Biochemist: The target is a DUF7882 domain-containing protein from Mycobacteriaceae: MATLRCGEQDLPLTFTNEFLAHLQVAVHRRFAHAGGFFVTGTHPVSDGHEATVSYWLGPTTPLVFSYDIRNESGERIPPVTLDHEEIEAMLEAMDRPVGVHLTGEVWLTFRDRV

The starting nanobody, numbered sequentially like the target, is: QVQLQESGGGLVQAGGSLRLSCAVSGISVSSLVMYWYRQAPGKQRELVAIINIKGDIKYADSAKGRFTISRDNTKNTVYLQMDNLKPEDTAVYYCNAQRFLRHYWGQGTQVTVSS

The two are predicted to dock like this:
Amino acid sequence: MATLRCGEQDLPLTFTNEFLAHLQVAVHRRFAHAGGFFVTGTHPVSDGHEATVSYWLGPTTPLVFSYDIRNESGERIPPVTLDHEEIEAMLEAMDRPVGVHLTGEVWLTFRDRV
Amino acid sequence: QVQLQESGGGLVQAGGSLRLSCAVSGISVSSLVMYWYRQAPGKQRELVAIINIKGDIKYADSAKGRFTISRDNTKNTVYLQMDNLKPEDTAVYYCNAQRFLRHYWGQGTQVTVSS
Repeated sequence: MATLRCGEQDLPLTFTNEFLAHLQVAVHRRFAHAGGFFVTGTHPVSDGHEATVSYWLGPTTPLVFSYDIRNESGERIPPVTLDHEEIEAMLEAMDRPVGVHLTGEVWLTFRDRV
Repeated sequence: QVQLQESGGGLVQAGGSLRLSCAVSGISVSSLVMYWYRQAPGKQRELVAIINIKGDIKYADSAKGRFTISRDNTKNTVYLQMDNLKPEDTAVYYCNAQRFLRHYWGQGTQVTVSS
């Protein structure tokens, strides 16, 4: 799974190559003309409890976007085709108080080693 | 444009079975997190089942053991097999697709379980 490092630590979230590539383009466009934003994840924990964490990403945050070359079967992952509407949705989300909000259900199922 | 069309609802006697289908157009189901929800009259919409991009599956407690979500990438369709139906399963069932931060909804299909 693709990952995003912020400063010294990886976010405890995993991404598809497609999602992270769209996010990288949206981040580039936002930081050209606007300030930082939150990435917020909600994670179910055992027995139905949830935890929500917001991560601040700003123009001075060291960011490393890491992509998978091969899937779990060893097959090469195809190049990402960018969808402009999805990039615009991410830019719009960046202006919300919680920013880019990742549901814990979606991201826990993408991160099989959390 | 991403569009979802549910089908397979109807009237069924308690103990019976139904298979709902959610046909997706405009994008491959393999790129989506797919959900089934249901809403009974006067109640809040509730989650029934999820299948993520990797194929991992989760069920609500009320559905576990009786309902099965599945995905057919060649038909671009997600299914909800509902067995041992009970009158309390009566609701409008909706499929929902999530791509990144966006959600797409079908119009719903009515399931009515008679006693």

Structural biologist: Every structure and binding outcome here is computed rather than measured.

Biochemist: Does R102N, in CDR3, outperform the starting design?

Structural biologist: No, it is predicted to underperform. Arginine forms salt bridges with target E85 and E86 and touches A89. The variant has no reliable placement, perhaps because short, neutral asparagine cannot replace that charge pairing.

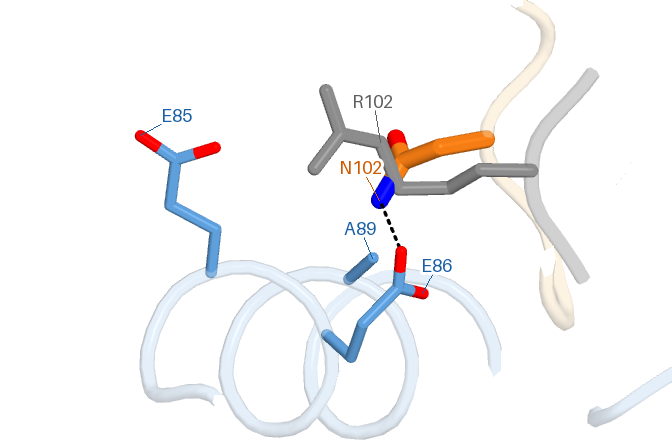
R102N beside target E85, E86 and A89, with the old side chain gray, the new orange and target residues blue. In every panel, a dashed line is a polar contact in that particular model; a bond that most other predictions lack is treated as absent in the text.

Biochemist: Are S31W and Y35I in CDR1, with I50V in CDR2, likely to make it stickier?

Structural biologist: No, likely less sticky. S31 and Y35 only graze the target, while I50 rests against its E105. The variant's position is uncertain, and no substitution can be singled out.

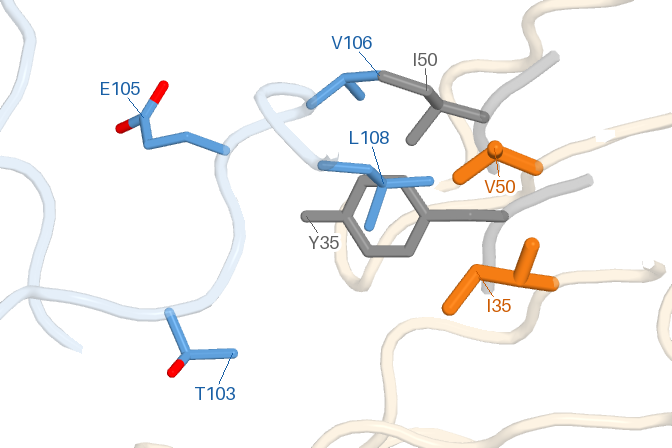
I50V and Y35I with target T103, E105, V106 and L108.

Biochemist: With R99Y and F100Y in CDR3, is the complex more or less stable?

Structural biologist: Less stable, in the model, with no dependable pose. R99 loses the charge that pairs with target D83. F100 lies against target E18, F19, H22, E86 and M90, where an added hydroxyl may fit poorly.

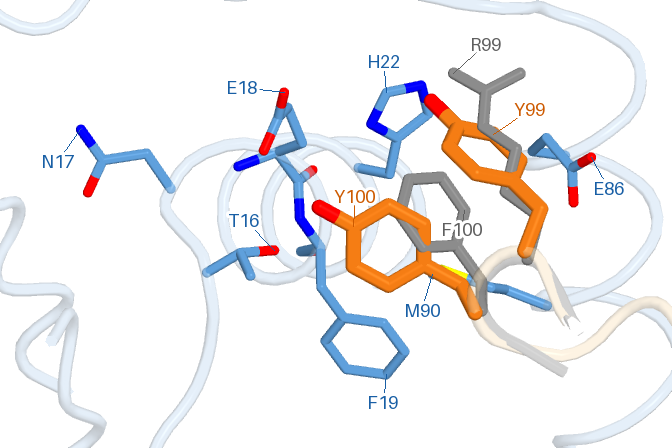
R99Y and F100Y overlaid on the earlier pose, near target E18, F19, H22 and E86.

Biochemist: Does V33N, in CDR1, disrupt association?

Structural biologist: Yes, disruption is predicted. Valine makes a hydrophobic contact with target V106, which asparagine probably suits less well, though the variant cannot be placed reliably.

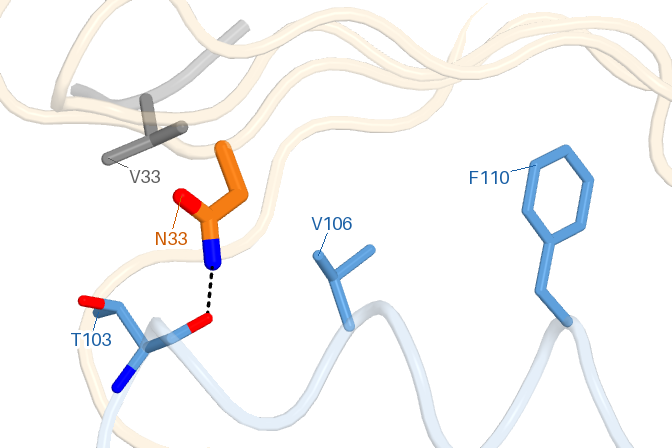
V33N with target T103, V106 and F110.

Biochemist: Do F100L and L101M, in CDR3, outperform the starting design?

Structural biologist: Yes, in the prediction, making this the current lead. The pose shifts, and L100 keeps phenylalanine's partners except M90. M101 retains target M90 and V100, adds A89 and hydrogen-bonds through its backbone to E86. Binder R99 gains a salt bridge to E18, while R102 trades its bridge to E86 for a backbone hydrogen bond.

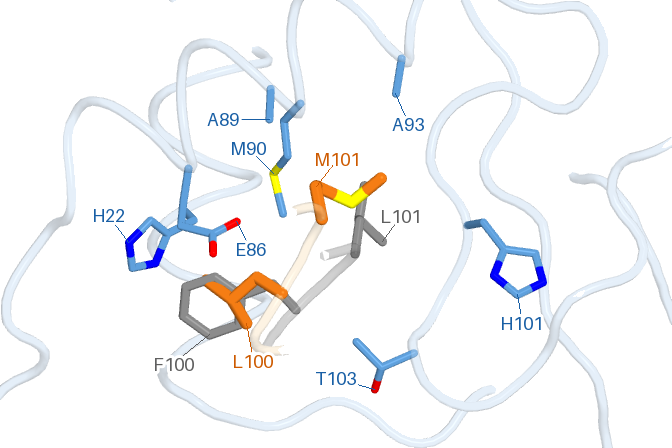
F100L and L101M with target H22, E86, A89 and M90.

Biochemist: Is V33H likely to make the binder stickier?

Structural biologist: Yes, likely stickier, and it is carried forward. In this pose, both valine and histidine lean on target T103. The benefit may be indirect: binder Q98 gains a hydrogen bond to the target's L102 backbone, and M101 reaches target H101.

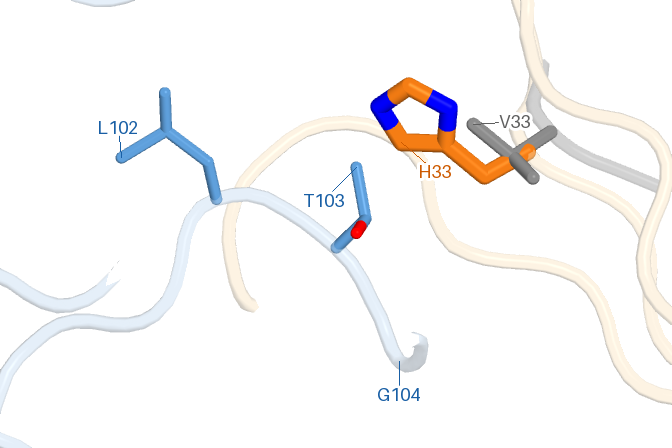
V33H with target L102, T103 and G104.

Biochemist: What do K54I, in CDR2, and L100N do to stability?

Structural biologist: The modelled complex is far less stable, with no trustworthy pose. K54 only brushes target T14, so I suspect the polar asparagine, replacing leucine against target F19 and H22.

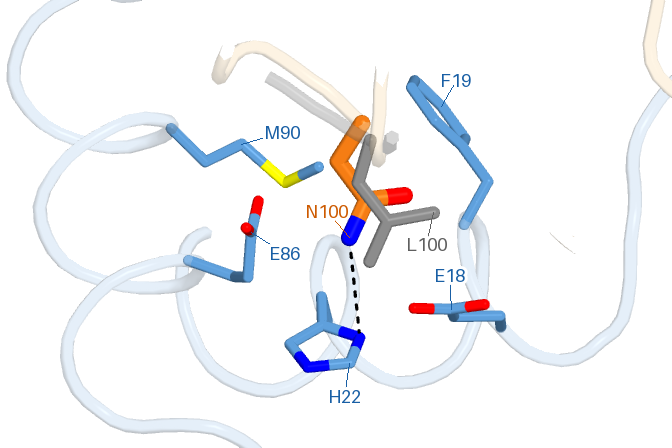
L100N with target E18, F19, H22 and E86.

Biochemist: Do N52H, in CDR2, R99G and L100K disrupt association?

Structural biologist: Yes, severely, by prediction, leaving the pose unresolved. N52 merely skims target E105, but glycine removes R99's salt bridges to E18, D83 and E86, and lysine brings charge beside F19. Either could be costly.

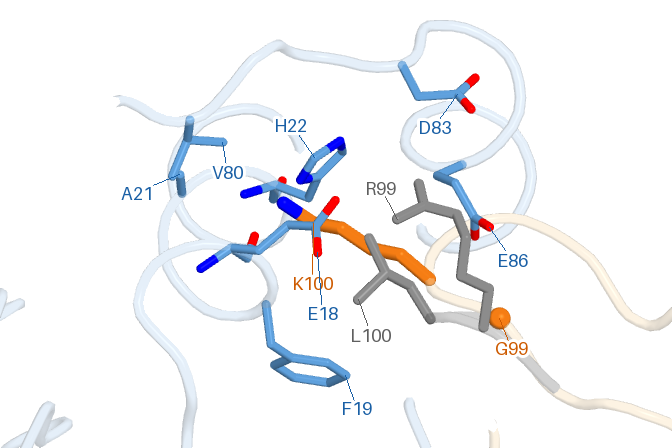
R99G and L100K overlaid on the earlier pose, near target E18, F19, D83 and E86.

Biochemist: Does I50V with M101Q and Y104N, both in CDR3, outperform the current lead?

Structural biologist: No, they are predicted to perform alike, so the lead stays. V50 still touches target E105, and binder position 104 has no lasting contact either way. Q101 keeps much of methionine's packing and hydrogen-bonds to target H101, suggesting a long polar side chain is tolerated.

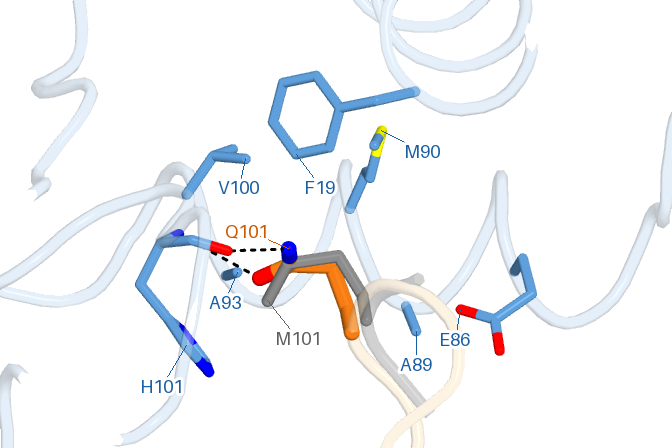
M101Q with target E86, A89, M90, V100 and H101.

Biochemist: Are Y35I and L100A likely to make it stickier?

Structural biologist: No, likely less sticky. I35 touches target T103 but loses tyrosine's hydrogen bond to the G104 backbone, and small A100 no longer reaches target E18 or F19. The pose shifts, pulling binder I50 and K58 off E105.

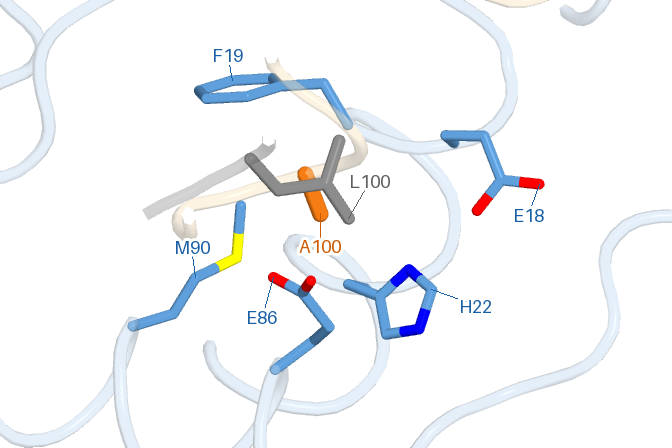
L100A with target E18, F19, H22 and E86.

Biochemist: How stable is the complex with S31N, K54F and, in CDR3, Q98K?

Structural biologist: More stable, as computed, and this becomes the current lead. Position 31 makes no persistent contact before or after. F54 lays its ring against target T14 and T16, where lysine hardly reached. K98 hydrogen-bonds to the target backbone at H101 as well as L102. Either gain could be responsible.

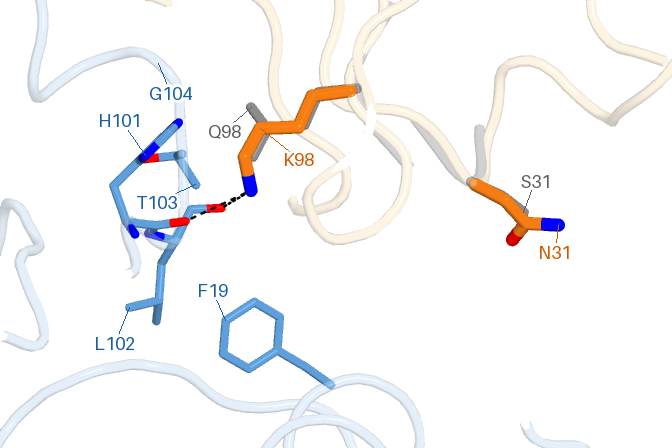
Q98K and S31N with target H101, L102 and T103.

Biochemist: Do Y35L and N52K disrupt association?

Structural biologist: Yes, in the model. Leucine loses tyrosine's hold on target G104. N52 hydrogen-bonds to target E105 in the lead, whereas lysine bonds to T42 and touches T103, apparently without making up for the losses.

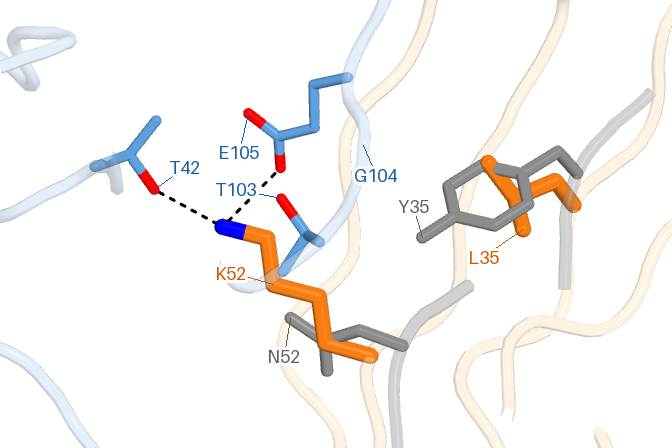
Y35L and N52K with target T42, T103, G104 and E105.

Biochemist: Does restoring leucine with M101L outperform the current lead?

Structural biologist: No, it is predicted to underperform. Leucine keeps target E86, A89 and M90 but exchanges H101 for A93. An unbranched chain, like methionine or glutamine, may reach H101 more easily.

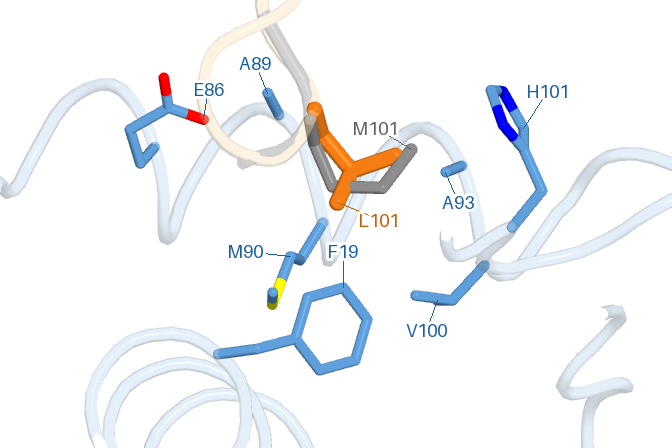
M101L with target A89, M90, A93 and H101.

Biochemist: Are N52A and R99W likely to make it stickier?

Structural biologist: No, likely far less sticky. Alanine cannot hydrogen-bond to target E105. Tryptophan still touches target D83 and E86 but forfeits arginine's salt bridges, suggesting that bulk cannot replace charge in this acidic patch.

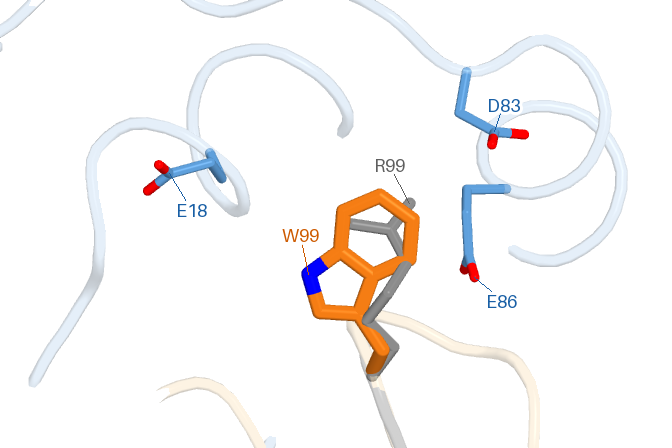
R99W with target E18, D83 and E86.

Biochemist: With N52G alone, is the complex more or less stable?

Structural biologist: Less stable, by prediction. The hydrogen bond to target E105 disappears, and framework L47 loses contact with target L108. This lone substitution suggests that asparagine's amide matters.

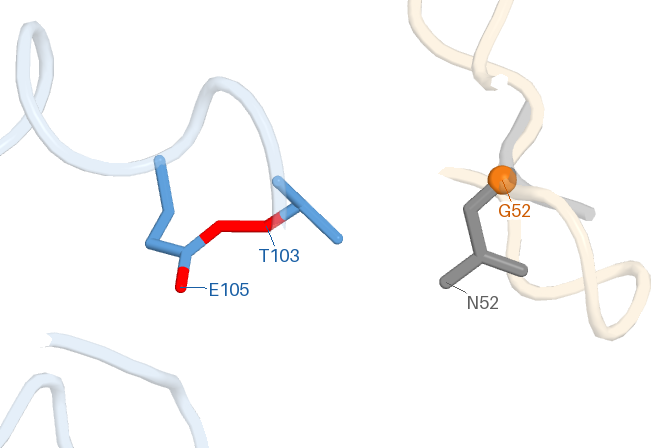
N52G with target T103 and E105.

Biochemist: Do K58R, in CDR2, and Y104V disrupt association?

Structural biologist: Yes, weaker association is expected. Arginine keeps lysine's salt bridge to target E50 but loses its packing against E50 and E105. Valine gives up a faint touch on target E86. The lost packing may matter more, but it isn't isolated.

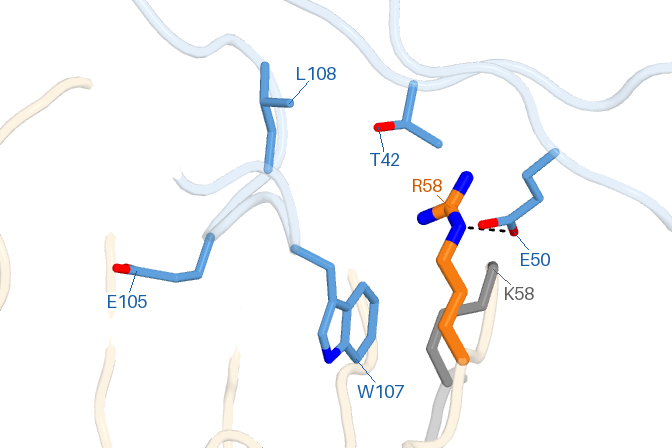
K58R with target E50, E105 and W107.

Biochemist: Does I53S, in CDR2, with F54Y and L100V outperform the current lead?

Structural biologist: No, it underperforms in the prediction. Position 53 stays marginal and V100 keeps leucine's partners, but the pose shifts. Y54 leaves target T14 and T16 for N17, N71 and I77. Binder K58 loses its salt bridge, and D56 approaches target E72, a possible repulsion.

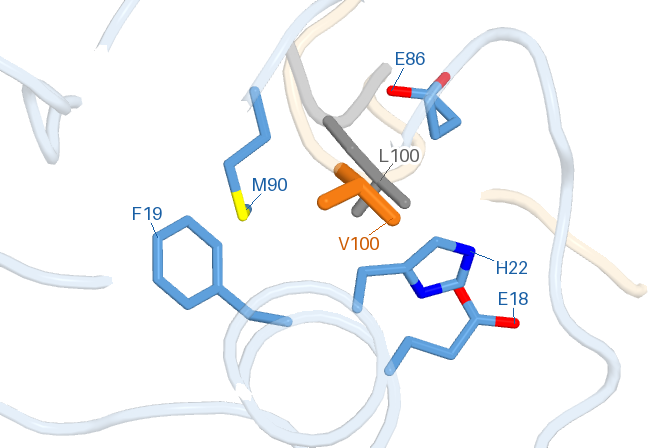
L100V with target E18, F19, H22 and E86.

Biochemist: Is L100D likely to make it stickier?

Structural biologist: No, likely far less sticky, with no credible pose. Aspartate would replace hydrophobic contact with target F19 by a negative charge near E18 and E86, which probably repel it.

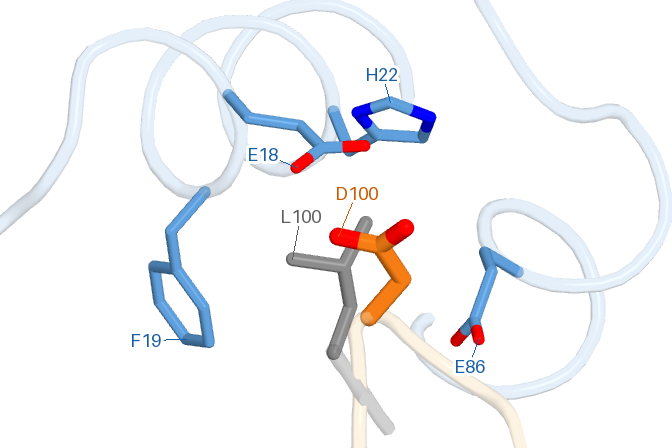
L100D overlaid on the earlier pose, near target E18, F19, H22 and E86.

Biochemist: And how stable is the complex with L100Y and R102H?

Structural biologist: Far less stable, as modelled, and the pose is uncertain. Tyrosine may fit poorly against target F19 and H22, while mostly neutral histidine is unlikely to sustain arginine's salt bridge to E85.

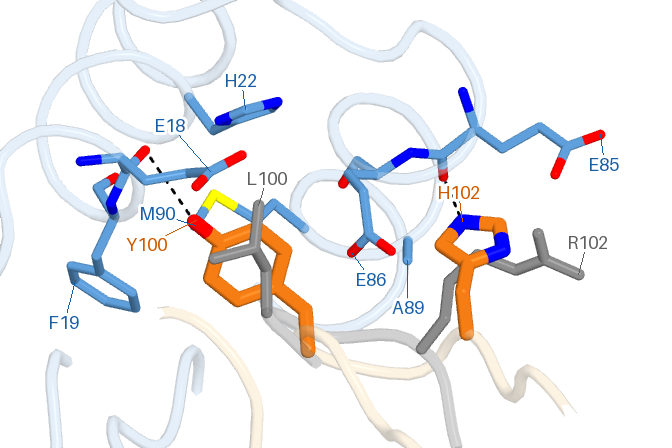
L100Y and R102H with target F19, H22, E85 and E86.

Biochemist: Which design is best overall?

Structural biologist: The one carrying S31N, V33H, K54F, Q98K, F100L and L101M. It is predicted to bind far better than the start, with moderate confidence in its interface: QVQLQESGGGLVQAGGSLRLSCAVSGISVSNLHMYWYRQAPGKQRELVAIINIFGDIKYADSAKGRFTISRDNTKNTVYLQMDNLKPEDTAVYYCNAKRLMRHYWGQGTQVTVSS

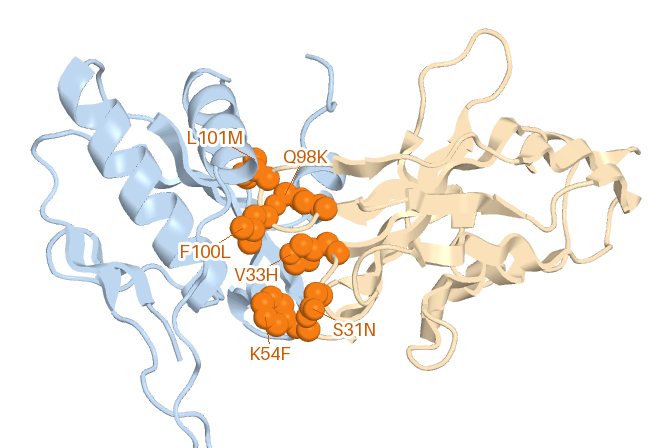
The final complex, with the target pale blue, the binder pale orange and side chains differing from the start as orange spheres.

Biochemist: What does this target want from a binder?

Structural biologist: The predictions favor a CDR3 with positive charges flanking hydrophobic side chains. R99 pairs with target E18, D83 and E86, and R102 with E85. Between them, L100 fits against F19 and H22, and flexible M101 against A89, M90 and H101.

They also favor hydrogen bonds from binder H33, Y35 and K98 to the target backbone across H101 to G104, and from N52 to E105. Binder F54 covers target T14 and T16, K58 pairs with E50, and hydrophobic I50 and L47 rest on E105 and on W107 and L108, respectively.

The clearest things to avoid are aspartate at binder position 100, losing arginine at 102, leucine at 101, glycine at 52 and asparagine at 33. Replacing R99 or Y35, or putting other polar residues at 100, also looks unfavorable, though that evidence comes only from combined substitutions.